# Substitutions in a minibinder against a RelE/StbE toxin

The target was a bacterial type II toxin-antitoxin system mRNA interferase toxin of the RelE/StbE family.

Target sequence: MKLFRTESFKRDFQSLPKDLQPRAEKAILLLAENPRHPSLRAKKIKGTKDSWEASVTMSHRIVYTLVDDTLILRRIGTHNILKRVPR

Starting binder sequence: MSEERLAEIVDSLLAEVAEEVEEKPPSSEEAEEILRSALRQAVELVEELNPNFSLEKYFSERVRKKLLSGGKFYLVGSYISIFAIFRRLSQ

Folding the sequences together gives this model.
Amino acid sequence: MKLFRTESFKRDFQSLPKDLQPRAEKAILLLAENPRHPSLRAKKIKGTKDSWEASVTMSHRIVYTLVDDTLILRRIGTHNILKRVPR
Amino acid sequence: MSEERLAEIVDSLLAEVAEEVEEKPPSSEEAEEILRSALRQAVELVEELNPNFSLEKYFSERVRKKLLSGGKFYLVGSYISIFAIFRRLSQ
């Protein structure tokens, strides 16, 4: 599984509290190895073709698009980033 | 991957950048770096998903479309600026 981090994702990640960054990295690695792992609680985003959200903590999520063998990491953060992800 | 789907993904990623800029307007220096970064991102994505996809055609069609019809997805002035940067990198 290939990972592609968007520029928005990189900025979001750097804005995370420092103590959350290691947990976010672990979630990213798990997502790349097995996006269906139950601890991720992956949910498809309604109204999109292939965008998903996965859990980092109870409050923080990763938004990603899965196409072919590529995971496109779009955003990471709290509920505010879960506003409509187009397409 | 189809050219159509890749164009949709690139549109979506640029829309995210546009939303960030609208929420938190950057300085002129930050804006230029944001545009260069968005272009670099598009080049990298094309290499990963479909290296035969023409970014020159993609951007030129968006610039023309904005001039002719005022479509909703756009960075104001950004397509023209990104296209200018893309052409410089082609020299």

All structures and binding effects described here were computed rather than measured, and would need testing in the laboratory.

## L49R

The substitution L49R, in the binder's second helix, was predicted to impair binding. Leucine had rested against target V67 and T70. Arginine hydrogen-bonded to T70 but lost V67, and binder L45 lost contact with target I72. A long, charged side chain may have fitted this largely nonpolar patch poorly.

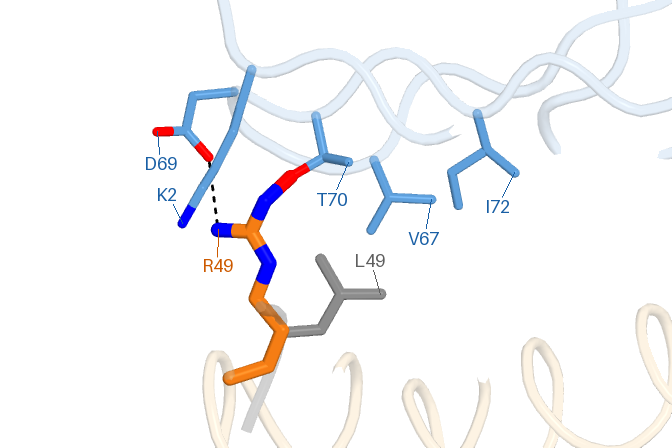
L49R, with the old side chain in gray, the new one in orange, and target residues including V67, T70 and I72 in blue. These views use one predicted model apiece and draw its polar contacts as dashes; the text goes by what most predictions agree on, which may be fewer bonds.

## V17F/L45Y

Predicted binding was greatly impaired by V17F/L45Y. In the parent sequence, V17 only grazed target S8 and R11, while L45 nestled against target F4 and I72. The design could not be placed reliably on the target. The larger rings may have crowded the interface, but neither was tested alone.

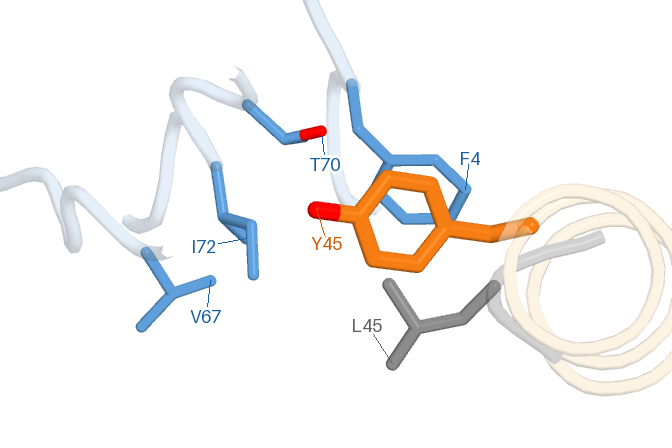
L45Y laid onto the parent's pose, near target F4, V67, T70 and I72.

## Q41Y

Q41Y was predicted to impair binding severely. From the second helix, glutamine had touched target F4, T6 and E7 and hydrogen-bonded to the E7 backbone. No dependable binding mode emerged with tyrosine, whose rigid ring probably could not reproduce the amide's fit.

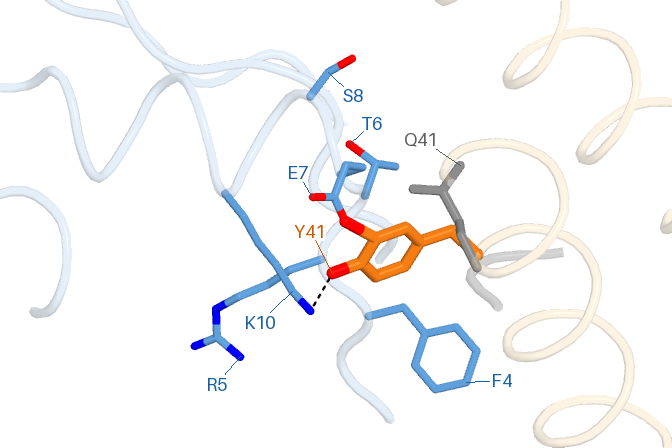
Q41Y beside target F4, R5, T6 and E7.

## E16Q/L49W

Together, E16Q and L49W were predicted to impair binding sharply, leaving the binder's placement uncertain. E16Q neutralized a first-helix carboxylate that had formed a salt bridge with target R74, while L49W added bulk where leucine had met target V67 and T70. Either change, or both, could have been responsible.

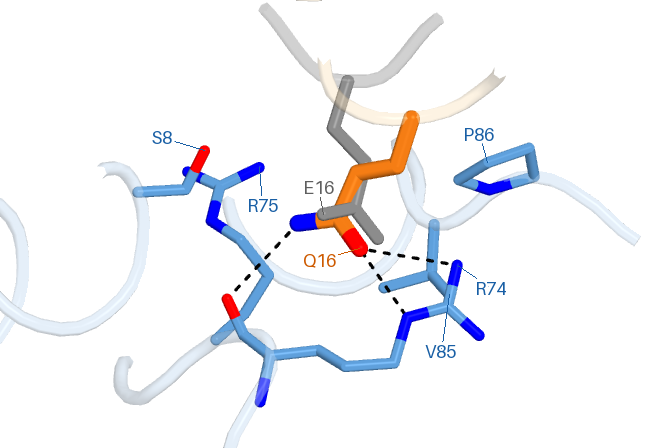
E16Q near target S8, R74 and R75.

## E48V/F73Y

E48V/F73Y greatly impaired predicted binding. Valine could not keep the salt bridge from binder E48 to target K2, and it generally suits helices less well than glutamate. Binder F73, in the fourth helix, had made no consistent target contact. Without a reliable complex, the contacts could not settle the cause.

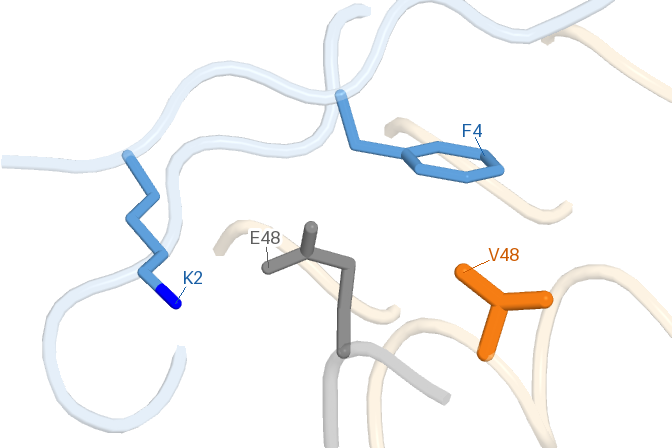
E48V laid onto the parent's pose, beside target K2 and F4.

## L49Y

The L49Y substitution was predicted to impair binding. Tyrosine kept contact with target T70 and reached K2 but gave up V67, while binder L13 lost target T6 and R74. As with arginine, a larger residue here seemed to disturb the fit elsewhere.

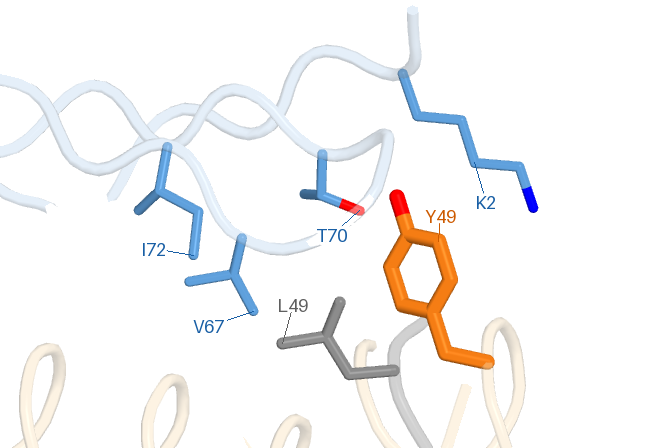
L49Y among target K2, V67, T70 and I72.

## E16Y

With E16Y, binding was predicted to be strongly impaired. Tyrosine lacked the charge that had paired binder E16 with target R74, and no convincing bound arrangement was found. This suggested that the position needed an acid, although the ring's bulk may also have mattered.

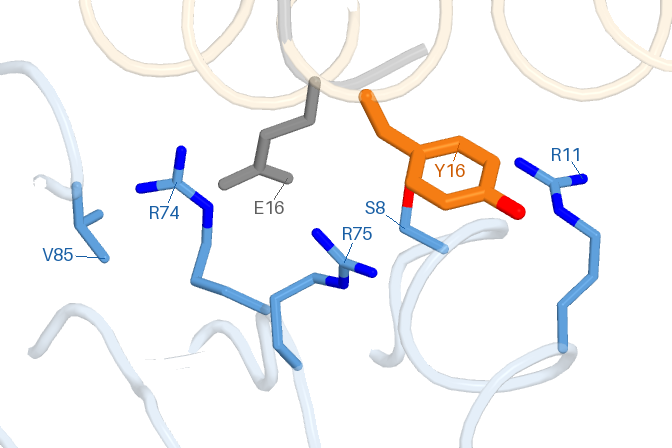
E16Y laid onto the parent's pose, near target R11, R74 and R75.

## E48D

E48D left predicted binding essentially unchanged, so the parent sequence was kept. The shorter aspartate lost the salt bridge to target K2 and only brushed F4. Binder L49 also lost its target contacts, while binder Q41 gained hydrogen bonds to target E7 and the R5 backbone. The K2 bridge appeared dispensable, or its loss was offset.

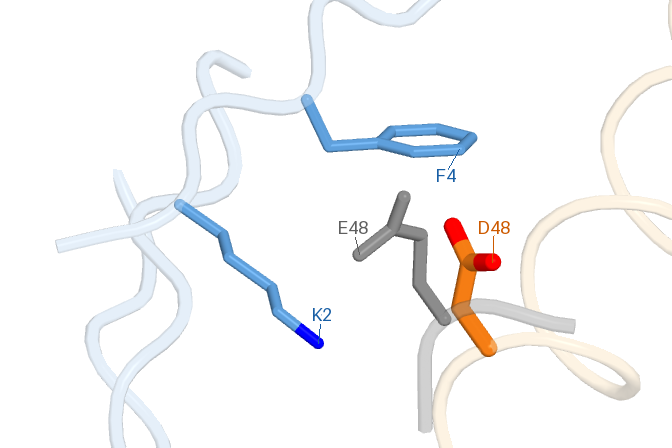
E48D next to target K2 and F4.

## S37Y/Q41F

S37Y/Q41F was predicted to impair binding heavily. Both original second-helix residues had hydrogen-bonded to target E7, with Q41 engaging its backbone. The design had no well-defined position on the target. This echoed Q41Y, although a contribution from S37Y could not be excluded.

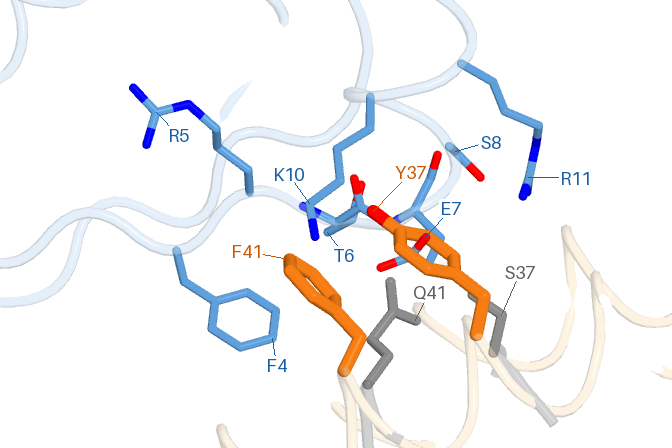
S37Y/Q41F laid onto the parent's pose, near target F4, T6, E7 and K10.

## I9W/S12W

Introducing I9W/S12W into the first helix severely impaired predicted binding. Binder I9 had leaned on target V67, and binder S12 had hydrogen-bonded to target R74. There may have been too little room for the tryptophans, but the modelled complex was too uncertain to show this.

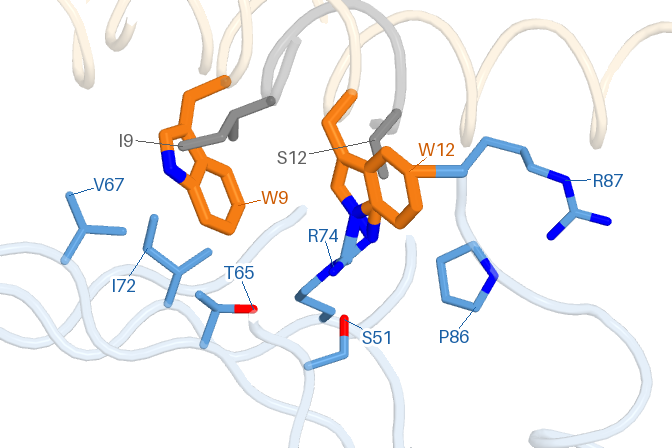
I9W/S12W near target T65, V67, I72 and R74.

## L49Q

L49Q was predicted to be neutral for binding and was not carried forward. Like arginine, glutamine hydrogen-bonded to target T70 and lost V67. Its tolerance suggested that modest size mattered more here than strict hydrophobicity, since the larger arginine and tyrosine had both fared worse.

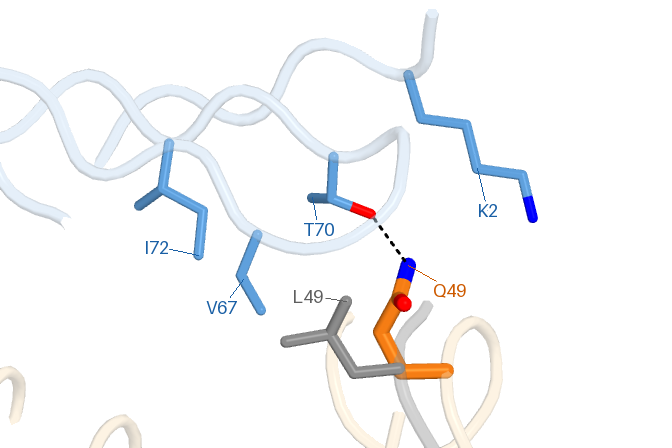
L49Q among target K2, V67, T70 and I72.

## L13M/A15E

L13M/A15E was predicted to improve binding, and this design became the parent sequence. Methionine kept leucine's contact with target T6 but not with R74. Binder A15 had made no lasting contact, whereas E15 formed a salt bridge with R87, the target's last residue. Binder D11 also paired with R87, and binder R5 hydrogen-bonded to its backbone. Engaging this basic tail may have helped, but the two substitutions were never separated.

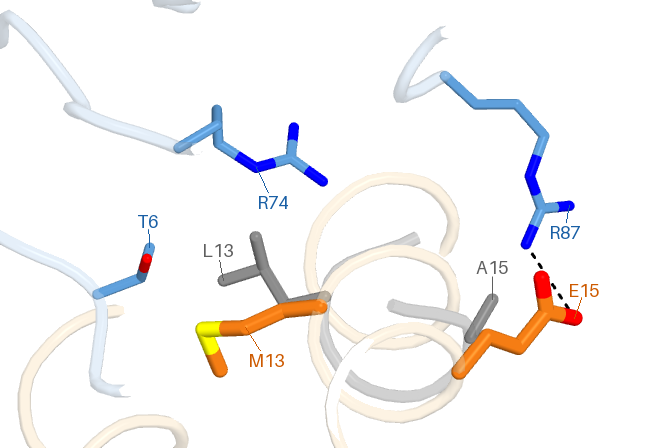
L13M/A15E with target T6, R74 and R87.

## E16M

In the new parent sequence, E16M was predicted to impair binding drastically. Methionine could not preserve the salt bridge to target R74, and no trustworthy complex resulted. Because this flexible side chain fared as poorly as tyrosine, lost charge looked a likelier explanation than bulk alone.

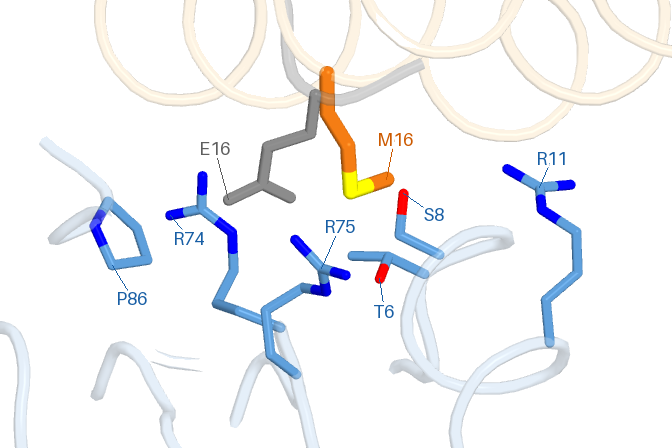
E16M laid onto the parent's pose, near target T6, R74 and R75.

## E16D

E16D was predicted to improve binding greatly and joined L13M/A15E in the parent sequence. Aspartate retained the salt bridge to target R74 and also lay against R74 and R75. The binder shifted, bringing its E20 against target R11, although binder R5 and D11 lost their links to target R87, and binder S12 lost its hydrogen bond to R74. The shorter acid may have let the first helix sit more snugly while preserving the charge pair.

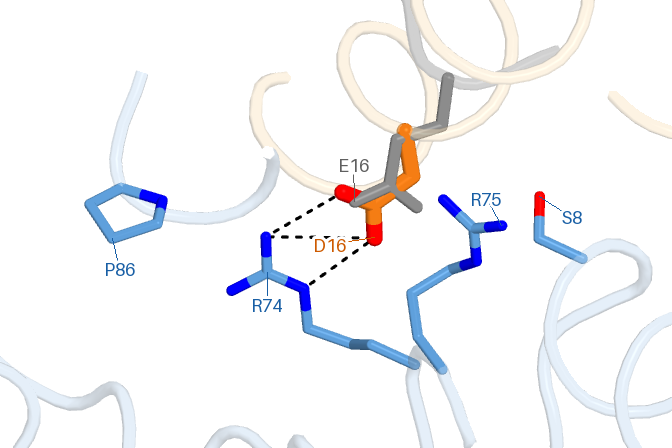
E16D beside target S8, R74, R75 and P86.

## E19F/E48M

Predicted binding hardly changed with E19F/E48M, and the pair was not kept. At binder position 19, phenylalanine stayed against target R84 and exchanged R87 for P86. Binder M48 lost the salt bridge to target K2 but still touched K2 and F4 and reached T70. As with E48D, that bridge seemed nonessential.

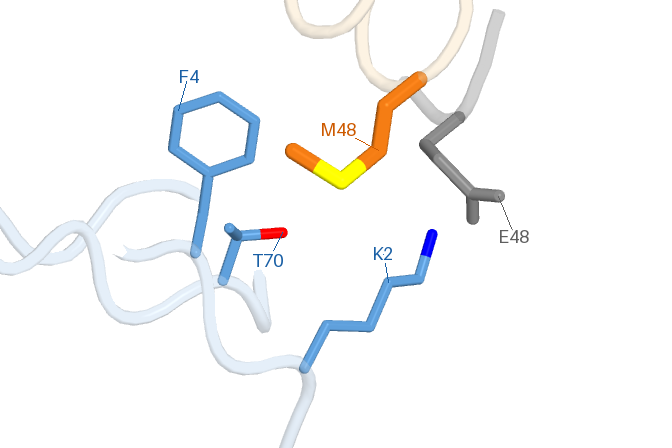
E48M with target K2, F4 and T70.

## E8D/E33K

E8D/E33K made no appreciable difference to predicted binding, so the parent sequence stood. Binder D8 kept the salt bridge to target K49, losing both the close packing there and an unfavorable approach to target D50, effects that may have cancelled. Binder position 33 made no persistent target contact with either side chain.

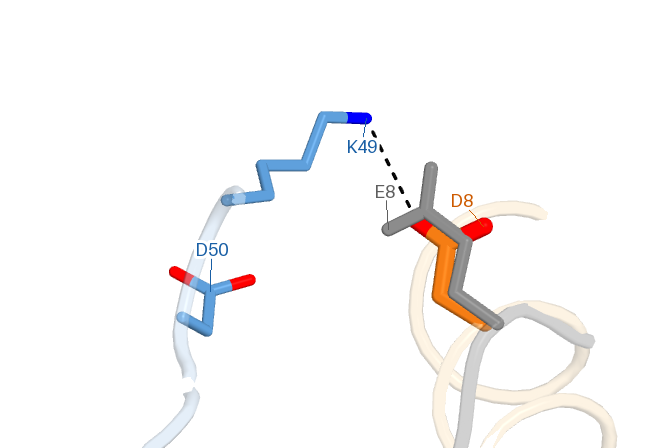
E8D beside target K49 and D50.

## The final design: L13M/A15E/E16D

The best design carried L13M/A15E/E16D and was predicted to bind far better than the starting sequence, with a confidently modelled interface.

Final binder sequence: MSEERLAEIVDSMLEDVAEEVEEKPPSSEEAEEILRSALRQAVELVEELNPNFSLEKYFSERVRKKLLSGGKFYLVGSYISIFAIFRRLSQ

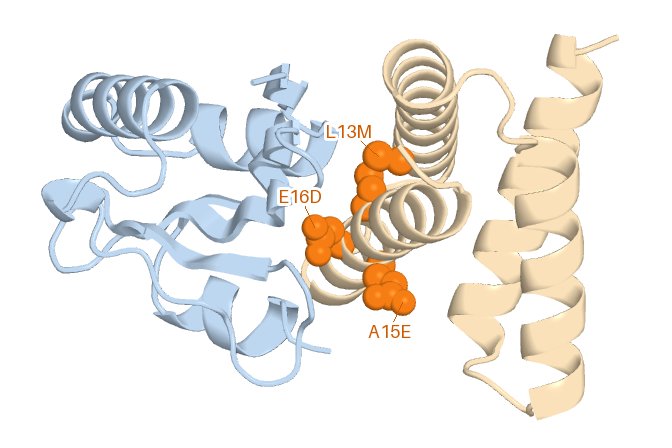
The final complex, with the target in pale blue, the binder in pale orange and the L13M/A15E/E16D side chains as orange spheres.

## What the predictions favored

The binder's first two helices carried the interface. On the first, the clearest preference was for an acid at position 16, facing target R74 and R75. Aspartate was much better than glutamate, and every design with an uncharged residue there fared far worse. Binder E8 and E20 added salt bridges to target K49 and R11, while binder I9 and M13 met target I72 and T6. M13 and E15 were favored as a pair, although E15 had no steady contact in the final complex.

On the second helix, the predictions favored keeping Q41, whose amide hydrogen-bonded to the target backbone at R5 and E7, and a medium-sized leucine or glutamine at position 49, beside target T70. Binder L45 supplied nonpolar contact with target F4, while position 48 did not appear to need its salt bridge.

The predictions argued against removing the charge at binder position 16, placing an aromatic ring at 41, or enlarging 49. Designs with aromatics at 9 and 12, or at 17 and 45, were also strongly disfavored, though these were tested only in pairs. Overall, the models favored compact side chains and well-placed acids over added bulk.